# A nanobody against a TetR/AcrR family regulator

The surface this nanobody covers is mostly helical and largely hydrophobic, with loops and charged side chains along its edges. It belongs to a TetR/AcrR family transcriptional regulator from Bacillales. All structures and outcomes here come from computation, and no affinity has been measured.

Target sequence: MSLYEKLPSDFLIQFYYEVKKMISKGLVSKNMYYELGLIIASASRRGILMDKPKDFEQHIVHEVLMELSN

Starting nanobody: QVQLVESGGGLVQAGGSLRLSCAASGNIDSFRLAGWYRQTPGSQRELVATILAADFSPAGNTNYVDSVKGRFTISGDNAKNTVYLQMSSLKPEDTAVYYCNLLVVDYSRAGLYYYWGQGTQVTVSS

The predicted pose of the binder on its target:
Amino acid sequence: MSLYEKLPSDFLIQFYYEVKKMISKGLVSKNMYYELGLIIASASRRGILMDKPKDFEQHIVHEVLMELSN
Amino acid sequence: QVQLVESGGGLVQAGGSLRLSCAASGNIDSFRLAGWYRQTPGSQRELVATILAADFSPAGNTNYVDSVKGRFTISGDNAKNTVYLQMSSLKPEDTAVYYCNLLVVDYSRAGLYYYWGQGTQVTVSS
Repeated sequence: MSLYEKLPSDFLIQFYYEVKKMISKGLVSKNMYYELGLIIASASRRGILMDKPKDFEQHIVHEVLMELSN
Repeated sequence: QVQLVESGGGLVQAGGSLRLSCAASGNIDSFRLAGWYRQTPGSQRELVATILAADFSPAGNTNYVDSVKGRFTISGDNAKNTVYLQMSSLKPEDTAVYYCNLLVVDYSRAGLYYYWGQGTQVTVSS
């Protein structure tokens, strides 16, 4: 269980916006997309839908989704 | 890399007070979440309090587990790069190892990174 599962929803939403801010400035990394995936998953379990960036699946689906279960 | 060092734990009688400190060293120049967690033997590490702020301002967004509301206060001092947990009206049930945690939005590395301290023992005697 990720640490994001322990946070109140408004804190989780604020981290989501910080990641989007990084992306809007062209600041991206494998770590960032992995953590964004955990944030979105935690929000989804609470019924909160967060938009994925358009290149999200290119960075996550092929390799990182397998690692999210670890 | 960031290192966190907790201090301020110890033995205290029920009803007493302690202030825990978590000093961060290293390059932290980003939005961050600081928190205190506690753990008893045989249990999972459990959240106690978190503060969400770029600068750990006293009026920042805080969150507490119900069992400590009104007794514990999380705060920060950006000049010292330190987060605090002021514990009052302590109960034997508060006995645990307390760990600080820092989650950093690191713009220079374009990532999110977790850091944990080594823990400090708090023992509350009846």

Numbering runs sequentially along each chain, without an antibody scheme. Changes are always in the binder, and each design is built on and compared with the best so far, called the template.

## T50F, Y107D and G111K

Is the binder predicted to be weaker or stronger with these changes? Much weaker, with no reliable pose. In the template, Tyr107 hydrogen-bonds to target Glu18 and rests on Met22 and Leu27. Aspartate may repel that glutamate, while phenylalanine and lysine add bulk where smaller residues only graze the target.

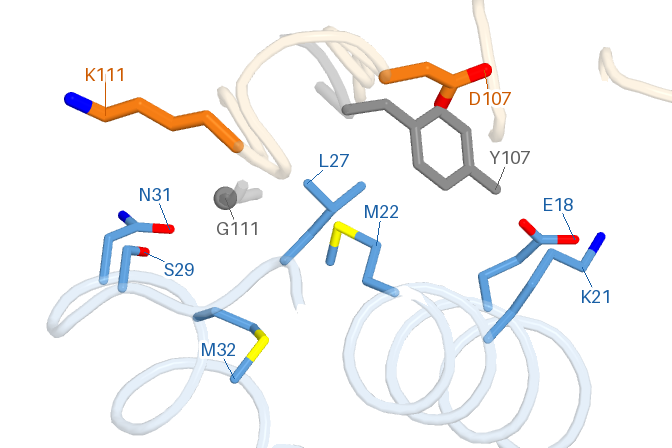
Y107D and G111K overlaid on the template pose near target Glu18, Met22 and Asn31, with old side chains gray, new ones orange and target residues blue. Dashes in these pictures mark polar contacts in a single prediction; only those that persist from model to model count as bonds in the text.

## L33I, A54D and A110G

Should we expect this variant to keep, gain or lose binding? It is likely to lose some. Ile33 preserves leucine's contacts with target Leu7, Phe11 and Phe15, and position 54 stays off the interface. Gly110 retains the backbone hydrogen bond to target Ser29 but gives up alanine's packing on Leu27 and Val28, a plausible cost.

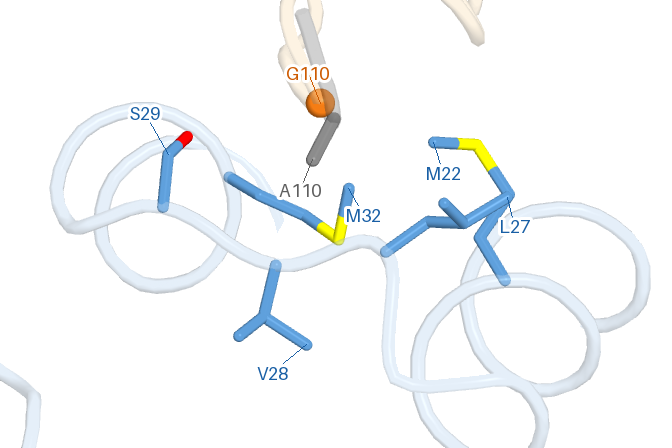
A110G beside target Leu27, Val28 and Ser29.

## L33I, V105L and A110P

Is complex formation predicted to be favored or disfavored by this set? Favored, and this becomes the template. Ile33 keeps the same partners, while the longer Leu105 adds target Val19 to Phe15, Glu18 and Met22. Pro110 holds alanine's contacts and may stiffen the CDR3 loop. Elsewhere, binder Tyr114 gains a hydrogen bond to target Glu35 as Tyr107 loses its bond to Glu18. No single change can claim the gain.

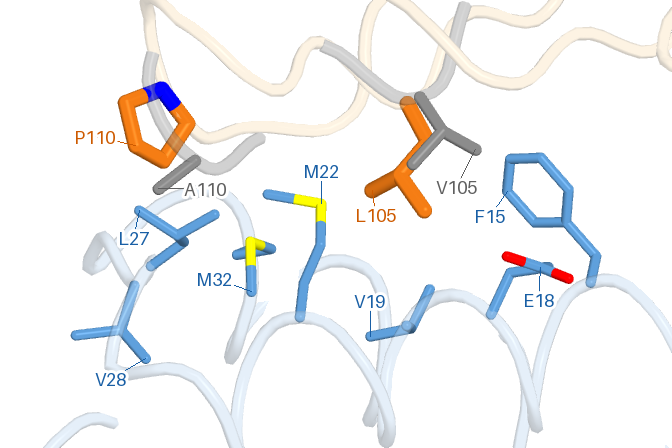
A110P and V105L among target Phe15, Val19, Met22, Leu27 and Val28.

## L103W, V104W and L105D

Does the model make this binder weaker or stronger? Far weaker, and it finds no dependable pose. Leu103 normally sits against target Leu3, Tyr4 and Phe15, and Val104 just brushes Phe15. Paired tryptophans may crowd this area, while Asp105 would bring charge to a mostly nonpolar patch beside target Glu18.

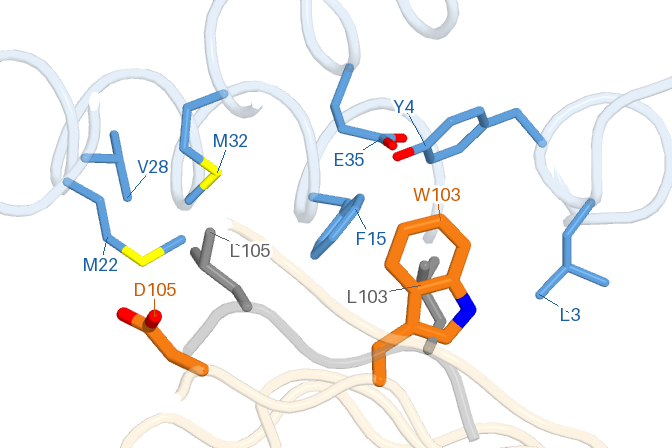
L103W and L105D near target Leu3, Tyr4, Phe15 and Met22.

## I33L, L103A and Y114F

Is binding expected to hold, rise or fall? It is likely to fall. Leu33 matches isoleucine's contacts, but Ala103 reaches only target Phe15, leaving Leu3 and Tyr4. Phe114 packs as tyrosine does, yet lacks the hydroxyl that bonds to target Tyr4 and Glu35. Either loss could matter.

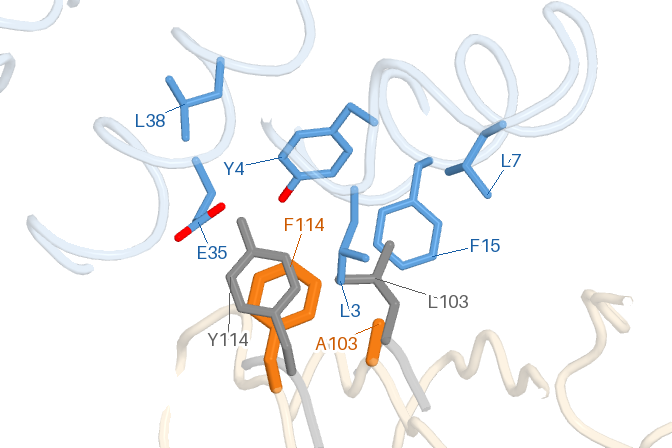
Y114F and L103A with target Leu3, Tyr4, Phe15 and Glu35.

## I33V, L105R and P110S

Do these changes favor or disfavor the modelled complex? They strongly disfavor it, leaving the pose uncertain. Valine shortens the side chain facing target Phe11 and Phe15, arginine brings charge toward Val19 and Met22, and serine offers Leu27 and Val28 a polar group. Each could erode hydrophobic packing.

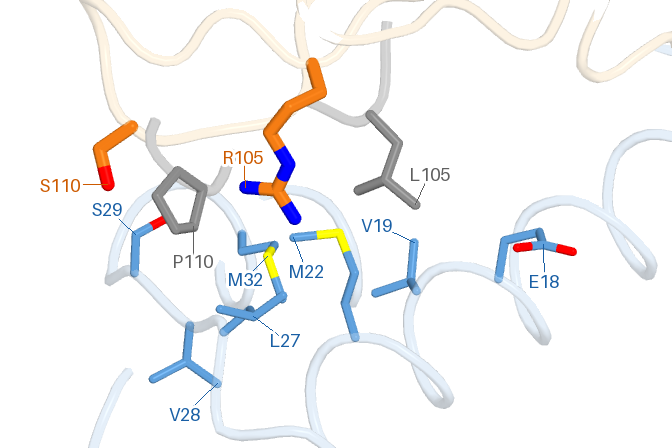
L105R and P110S overlaid on the template pose near target Val19, Met22, Leu27 and Val28.

## L52H, L103W and P110V

Weaker or stronger, by prediction? Much weaker, without a settled pose. Histidine puts a polar ring where Leu52 meets target Phe11 and Gln14, and tryptophan again enlarges position 103. Valine is nonpolar but lacks proline's backbone constraint. Their separate effects are unknown.

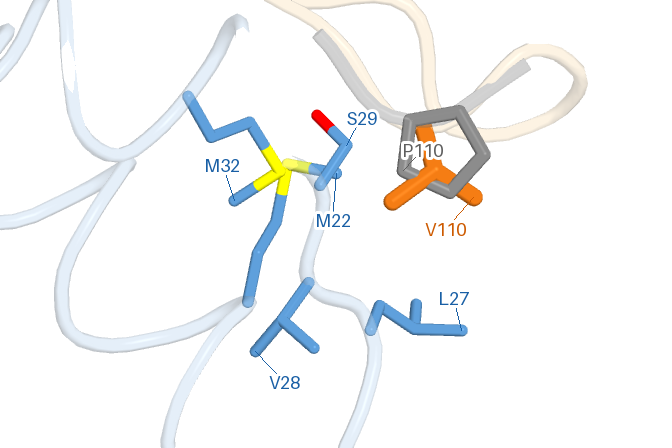
P110V beside target Leu27, Val28 and Ser29.

## F31Y, G111L and L112D

Would this variant be expected to keep, gain or lose binding? It is likely to lose a great deal, and no trustworthy pose emerges. Leu112 lies against target Phe15, Val19 and Glu35, so aspartate would remove nonpolar surface and face a like charge. The hydroxyl added at binder position 31 and the bulk at 111 may also contribute.

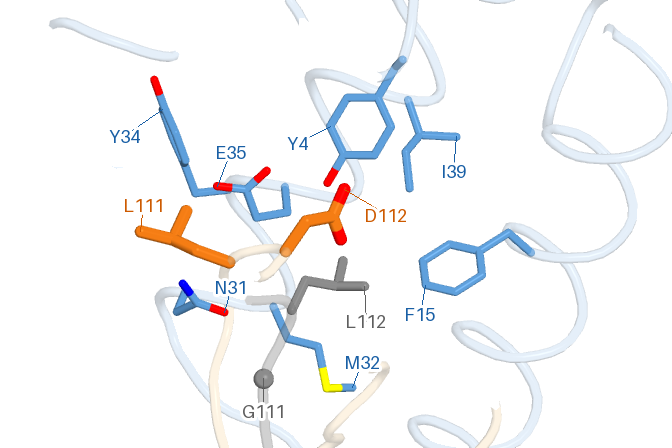
L112D and G111L overlaid on the template pose near target Phe15, Asn31 and Glu35.

## L52M, N101T and L103M

Is association computed to be favored or disfavored here? Disfavored. Met52 keeps target Phe11 and Gln14, and Met103 even adds Leu7. However, Thr101 loses asparagine's contact with target Leu3, and binder Leu105 slips off Phe15. Those losses, or methionine's flexibility, may outweigh the extra reach.

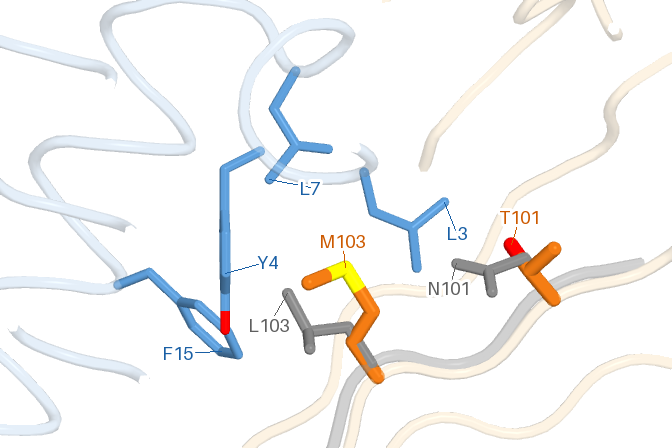
L103M and N101T near target Leu3, Tyr4, Leu7 and Phe15.

## L103Y, Y107R and Y114K

Is the predicted binding weaker or stronger? Far weaker, with no credible placement. Arginine and lysine replace rings that rest on target Met22 and on Leu3 and Tyr4, respectively, while position 103 grows. Target Glu18 and Glu35 are nearby, but opposite charges evidently do not rescue this combination.

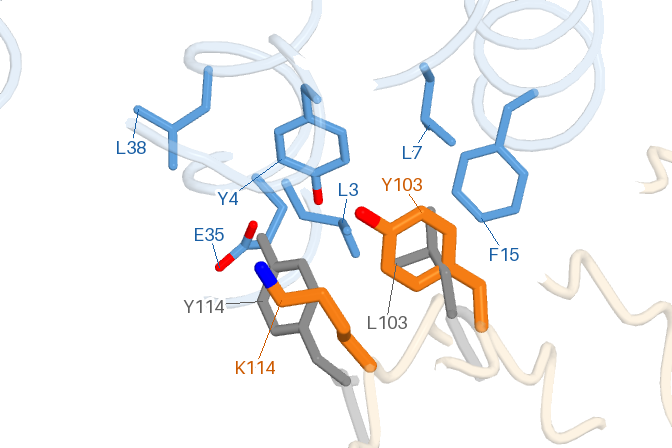
L103Y and Y114K overlaid on the template pose near target Leu3, Tyr4, Phe15 and Glu35.

## L103V, G111M and Y114S

Should this design keep, gain or lose predicted binding? It loses some. Val103 no longer reaches target Tyr4, and Ser114 drops tyrosine's hydrogen bonds and only skims Leu3. Met111 settles against target Asn31 and binder Pro110 gains Met22 and Met32, apparently too little compensation.

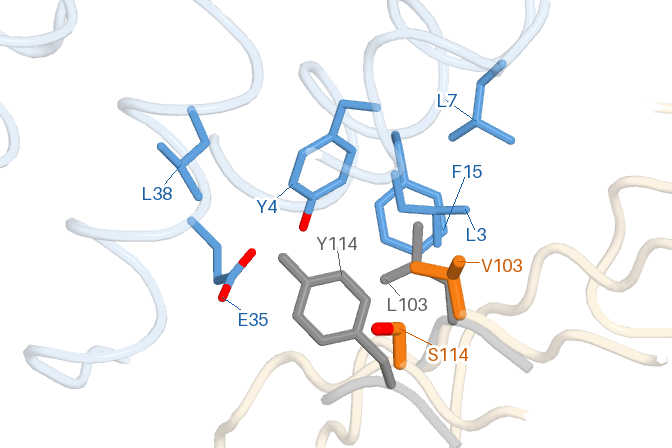
L103V and Y114S near target Leu3, Tyr4, Phe15 and Glu35.

## F31H, P110W and L112Y

Does the prediction favor or disfavor this complex? It disfavors it heavily and cannot place the binder reliably. Histidine is more polar than the phenylalanine lying on target Phe15 and Glu18. Large rings at 110 and 112 may also prevent CDR3 from forming its backbone hydrogen bonds to target Ser29 and Asn31.

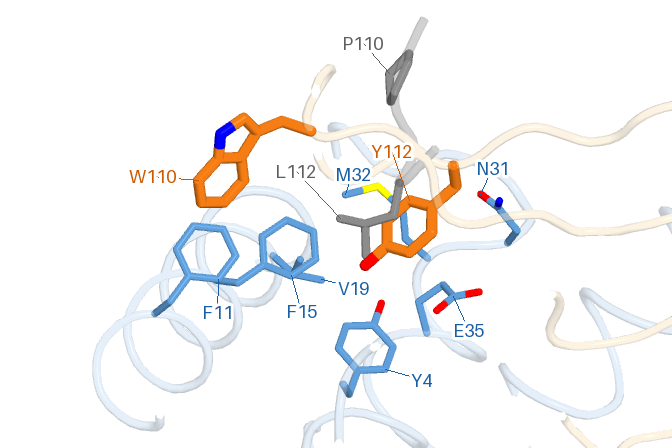
L112Y and P110W with target Phe15, Val19, Asn31 and Met32.

## P110R, L112F and Y114P

Weaker or stronger in the model? Much weaker, and the binder shifts. Arg110 leaves the target's Leu27–Ser29 loop for Phe11 and a salt bridge with Asp10. Phe112 moves to target Leu7, Gln14 and Phe15, and Pro114 to Glu18, while binder Tyr37 and Asn61 lose their holds on Leu3 and Phe11. The new contacts seem a poor trade for the original fit.

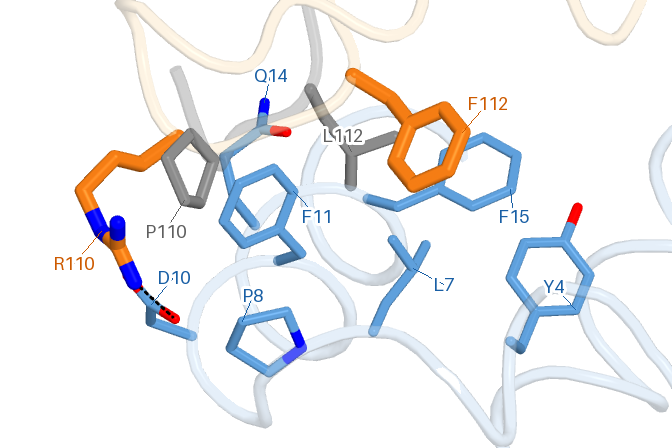
L112F and P110R near target Asp10, Phe11, Gln14 and Phe15, with the old binder overlaid on the new pose.

## L52I, P110D and Y114Q

Is this variant likely to keep, gain or lose binding? A large loss is predicted, with the pose unresolved. Aspartate would set a charge against target Leu27 and Val28, and glutamine removes the ring beside Leu3 and Tyr4. Isoleucine at 52 looks milder but is not tested alone.

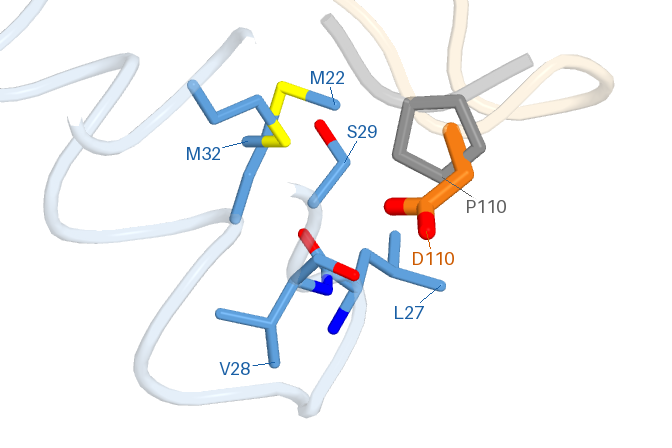
P110D beside target Leu27, Val28 and Ser29.

## L103Y, V104I and L105F

Is complex formation expected to be favored or disfavored? Strongly disfavored, with no convincing pose. All these changes enlarge neighboring residues around target Phe15. Their chemistry broadly suits that surface, so combined crowding is a reasonable suspect.

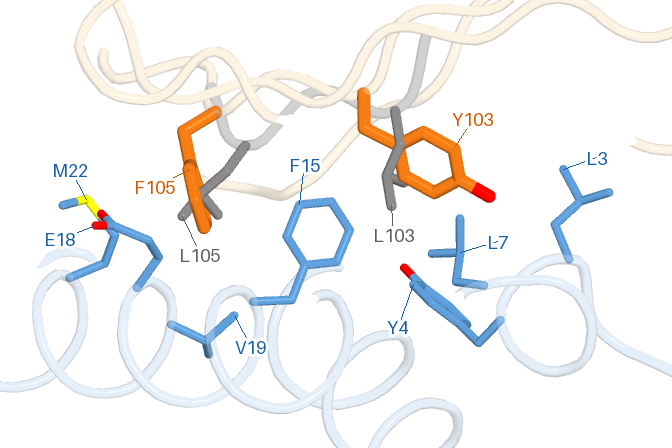
L105F and L103Y around target Tyr4, Phe15, Val19 and Met22.

## A34V, A53Y and L112I

Is this binder computed to be weaker or stronger? Stronger, and it becomes the template. Ile112 keeps leucine's packing and backbone bond while adding target Met32, suggesting that its branching fits well. Val34 and Tyr53 make no lasting target contact but could help indirectly. Binder Phe31, Leu47 and Asn63 gain target Gln14, Pro8 and Phe11, respectively. Tyr114 lets go of target Glu35, so that hydrogen bond appears dispensable.

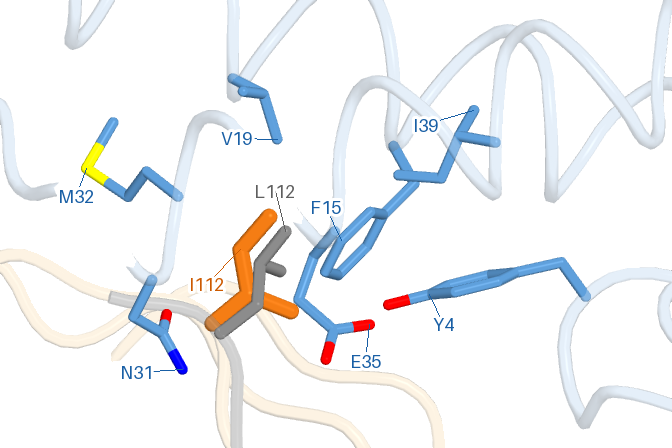
L112I among target Phe15, Val19, Met32 and Glu35.

## A54K, F56P and D106S

Do we expect binding to be kept, gained or lost? Kept, at about the same level, so the template stays. Lys54 forms a new salt bridge with target Glu18, Pro56 remains clear of the target, and Ser106 grazes Met22 as aspartate does. The bridge brings no net gain, perhaps because water competes for it.

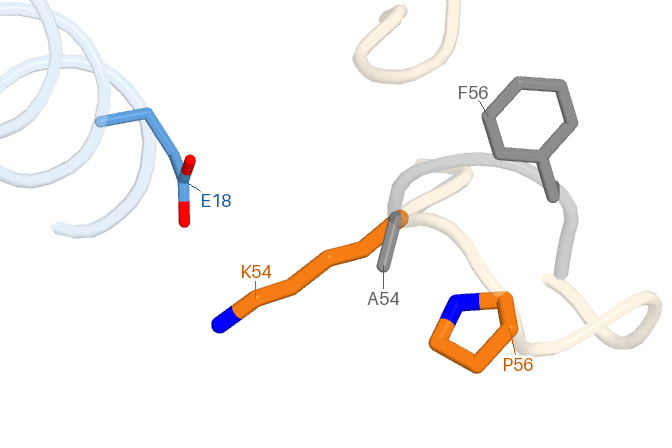
A54K and F56P, shown with target Glu18.

## L105P, G111R and I112L

Is the modelled complex favored or disfavored by this set? Greatly disfavored. Pro105 keeps only target Met22, abandoning Phe15, Glu18 and Val19, and Leu112 gives up Met32. Arg111 leans on target Asn31 and binder Asp55 pairs with Lys21, but these additions seem unable to replace the lost packing.

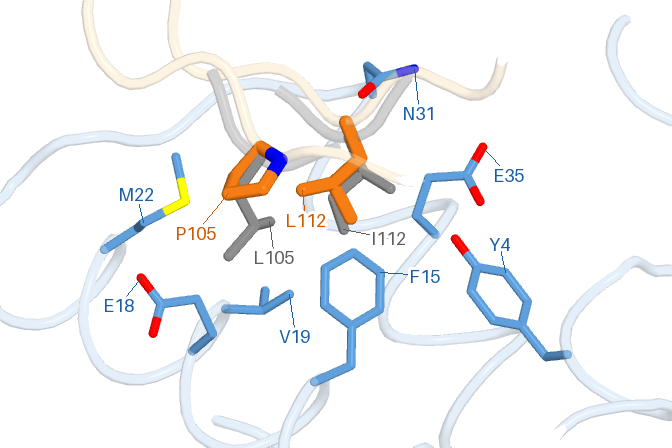
I112L and L105P near target Phe15, Val19 and Met22.

## L103Y, P110G and Y114L

Weaker or stronger, as predicted? Weaker. Tyr103 retains target Leu3, Tyr4 and Phe15, showing that a ring can fit there, and Leu114 still meets Leu3. Gly110 again keeps the bond to target Ser29 while losing Leu27 and Val28, and binder Leu47, Asn63 and Asn101 lose contacts too.

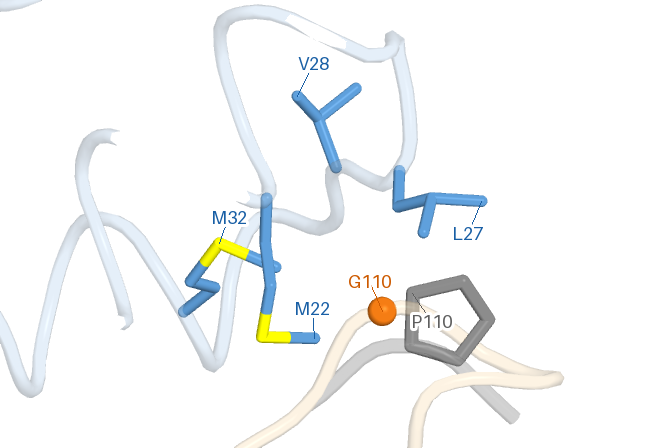
P110G beside target Met22, Leu27 and Val28.

## The final design

The best design overall carries L33I, V105L and A110P together with A34V, A53Y and L112I. Its predicted binding is far better than the start's, and its interface is modelled with confidence.

Final sequence: QVQLVESGGGLVQAGGSLRLSCAASGNIDSFRIVGWYRQTPGSQRELVATILYADFSPAGNTNYVDSVKGRFTISGDNAKNTVYLQMSSLKPEDTAVYYCNLLVLDYSRPGIYYYWGQGTQVTVSS

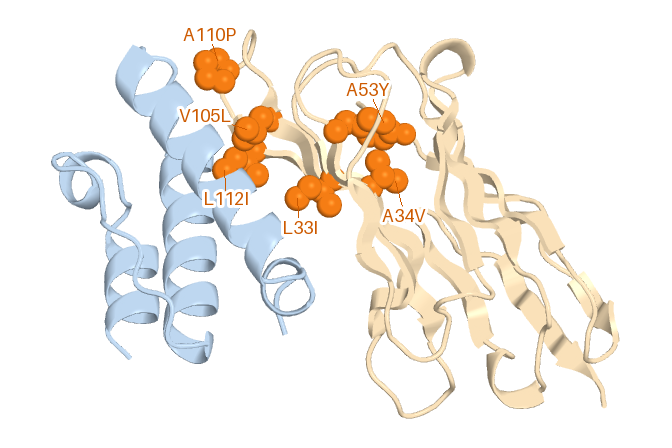
The whole final complex, with the target pale blue, the binder pale orange and side chains that differ from the start as orange spheres.

## What this target wants

The predictions favor medium-sized aliphatic side chains around target Phe15: isoleucine at binder position 33, leucine at 103 and 105, and isoleucine at 112. Binder Phe31 and Leu52 extend this cover over target Phe11 and Gln14. Proline at 110 suits target Leu27 and Val28, while the backbone at 110 and 112 bonds to Ser29 and Asn31. At the edges, the favored design keeps Tyr107 on target Met22, and Tyr37, Asn101, Tyr114 and Trp116 around target Leu3.

The predictions argue against charge at 105, 110 or 112, glycine at 110, shortening 103, several bulky CDR3 changes at once, and trading packing for salt bridges. Because the changes come in groups, these preferences are inferences from combinations.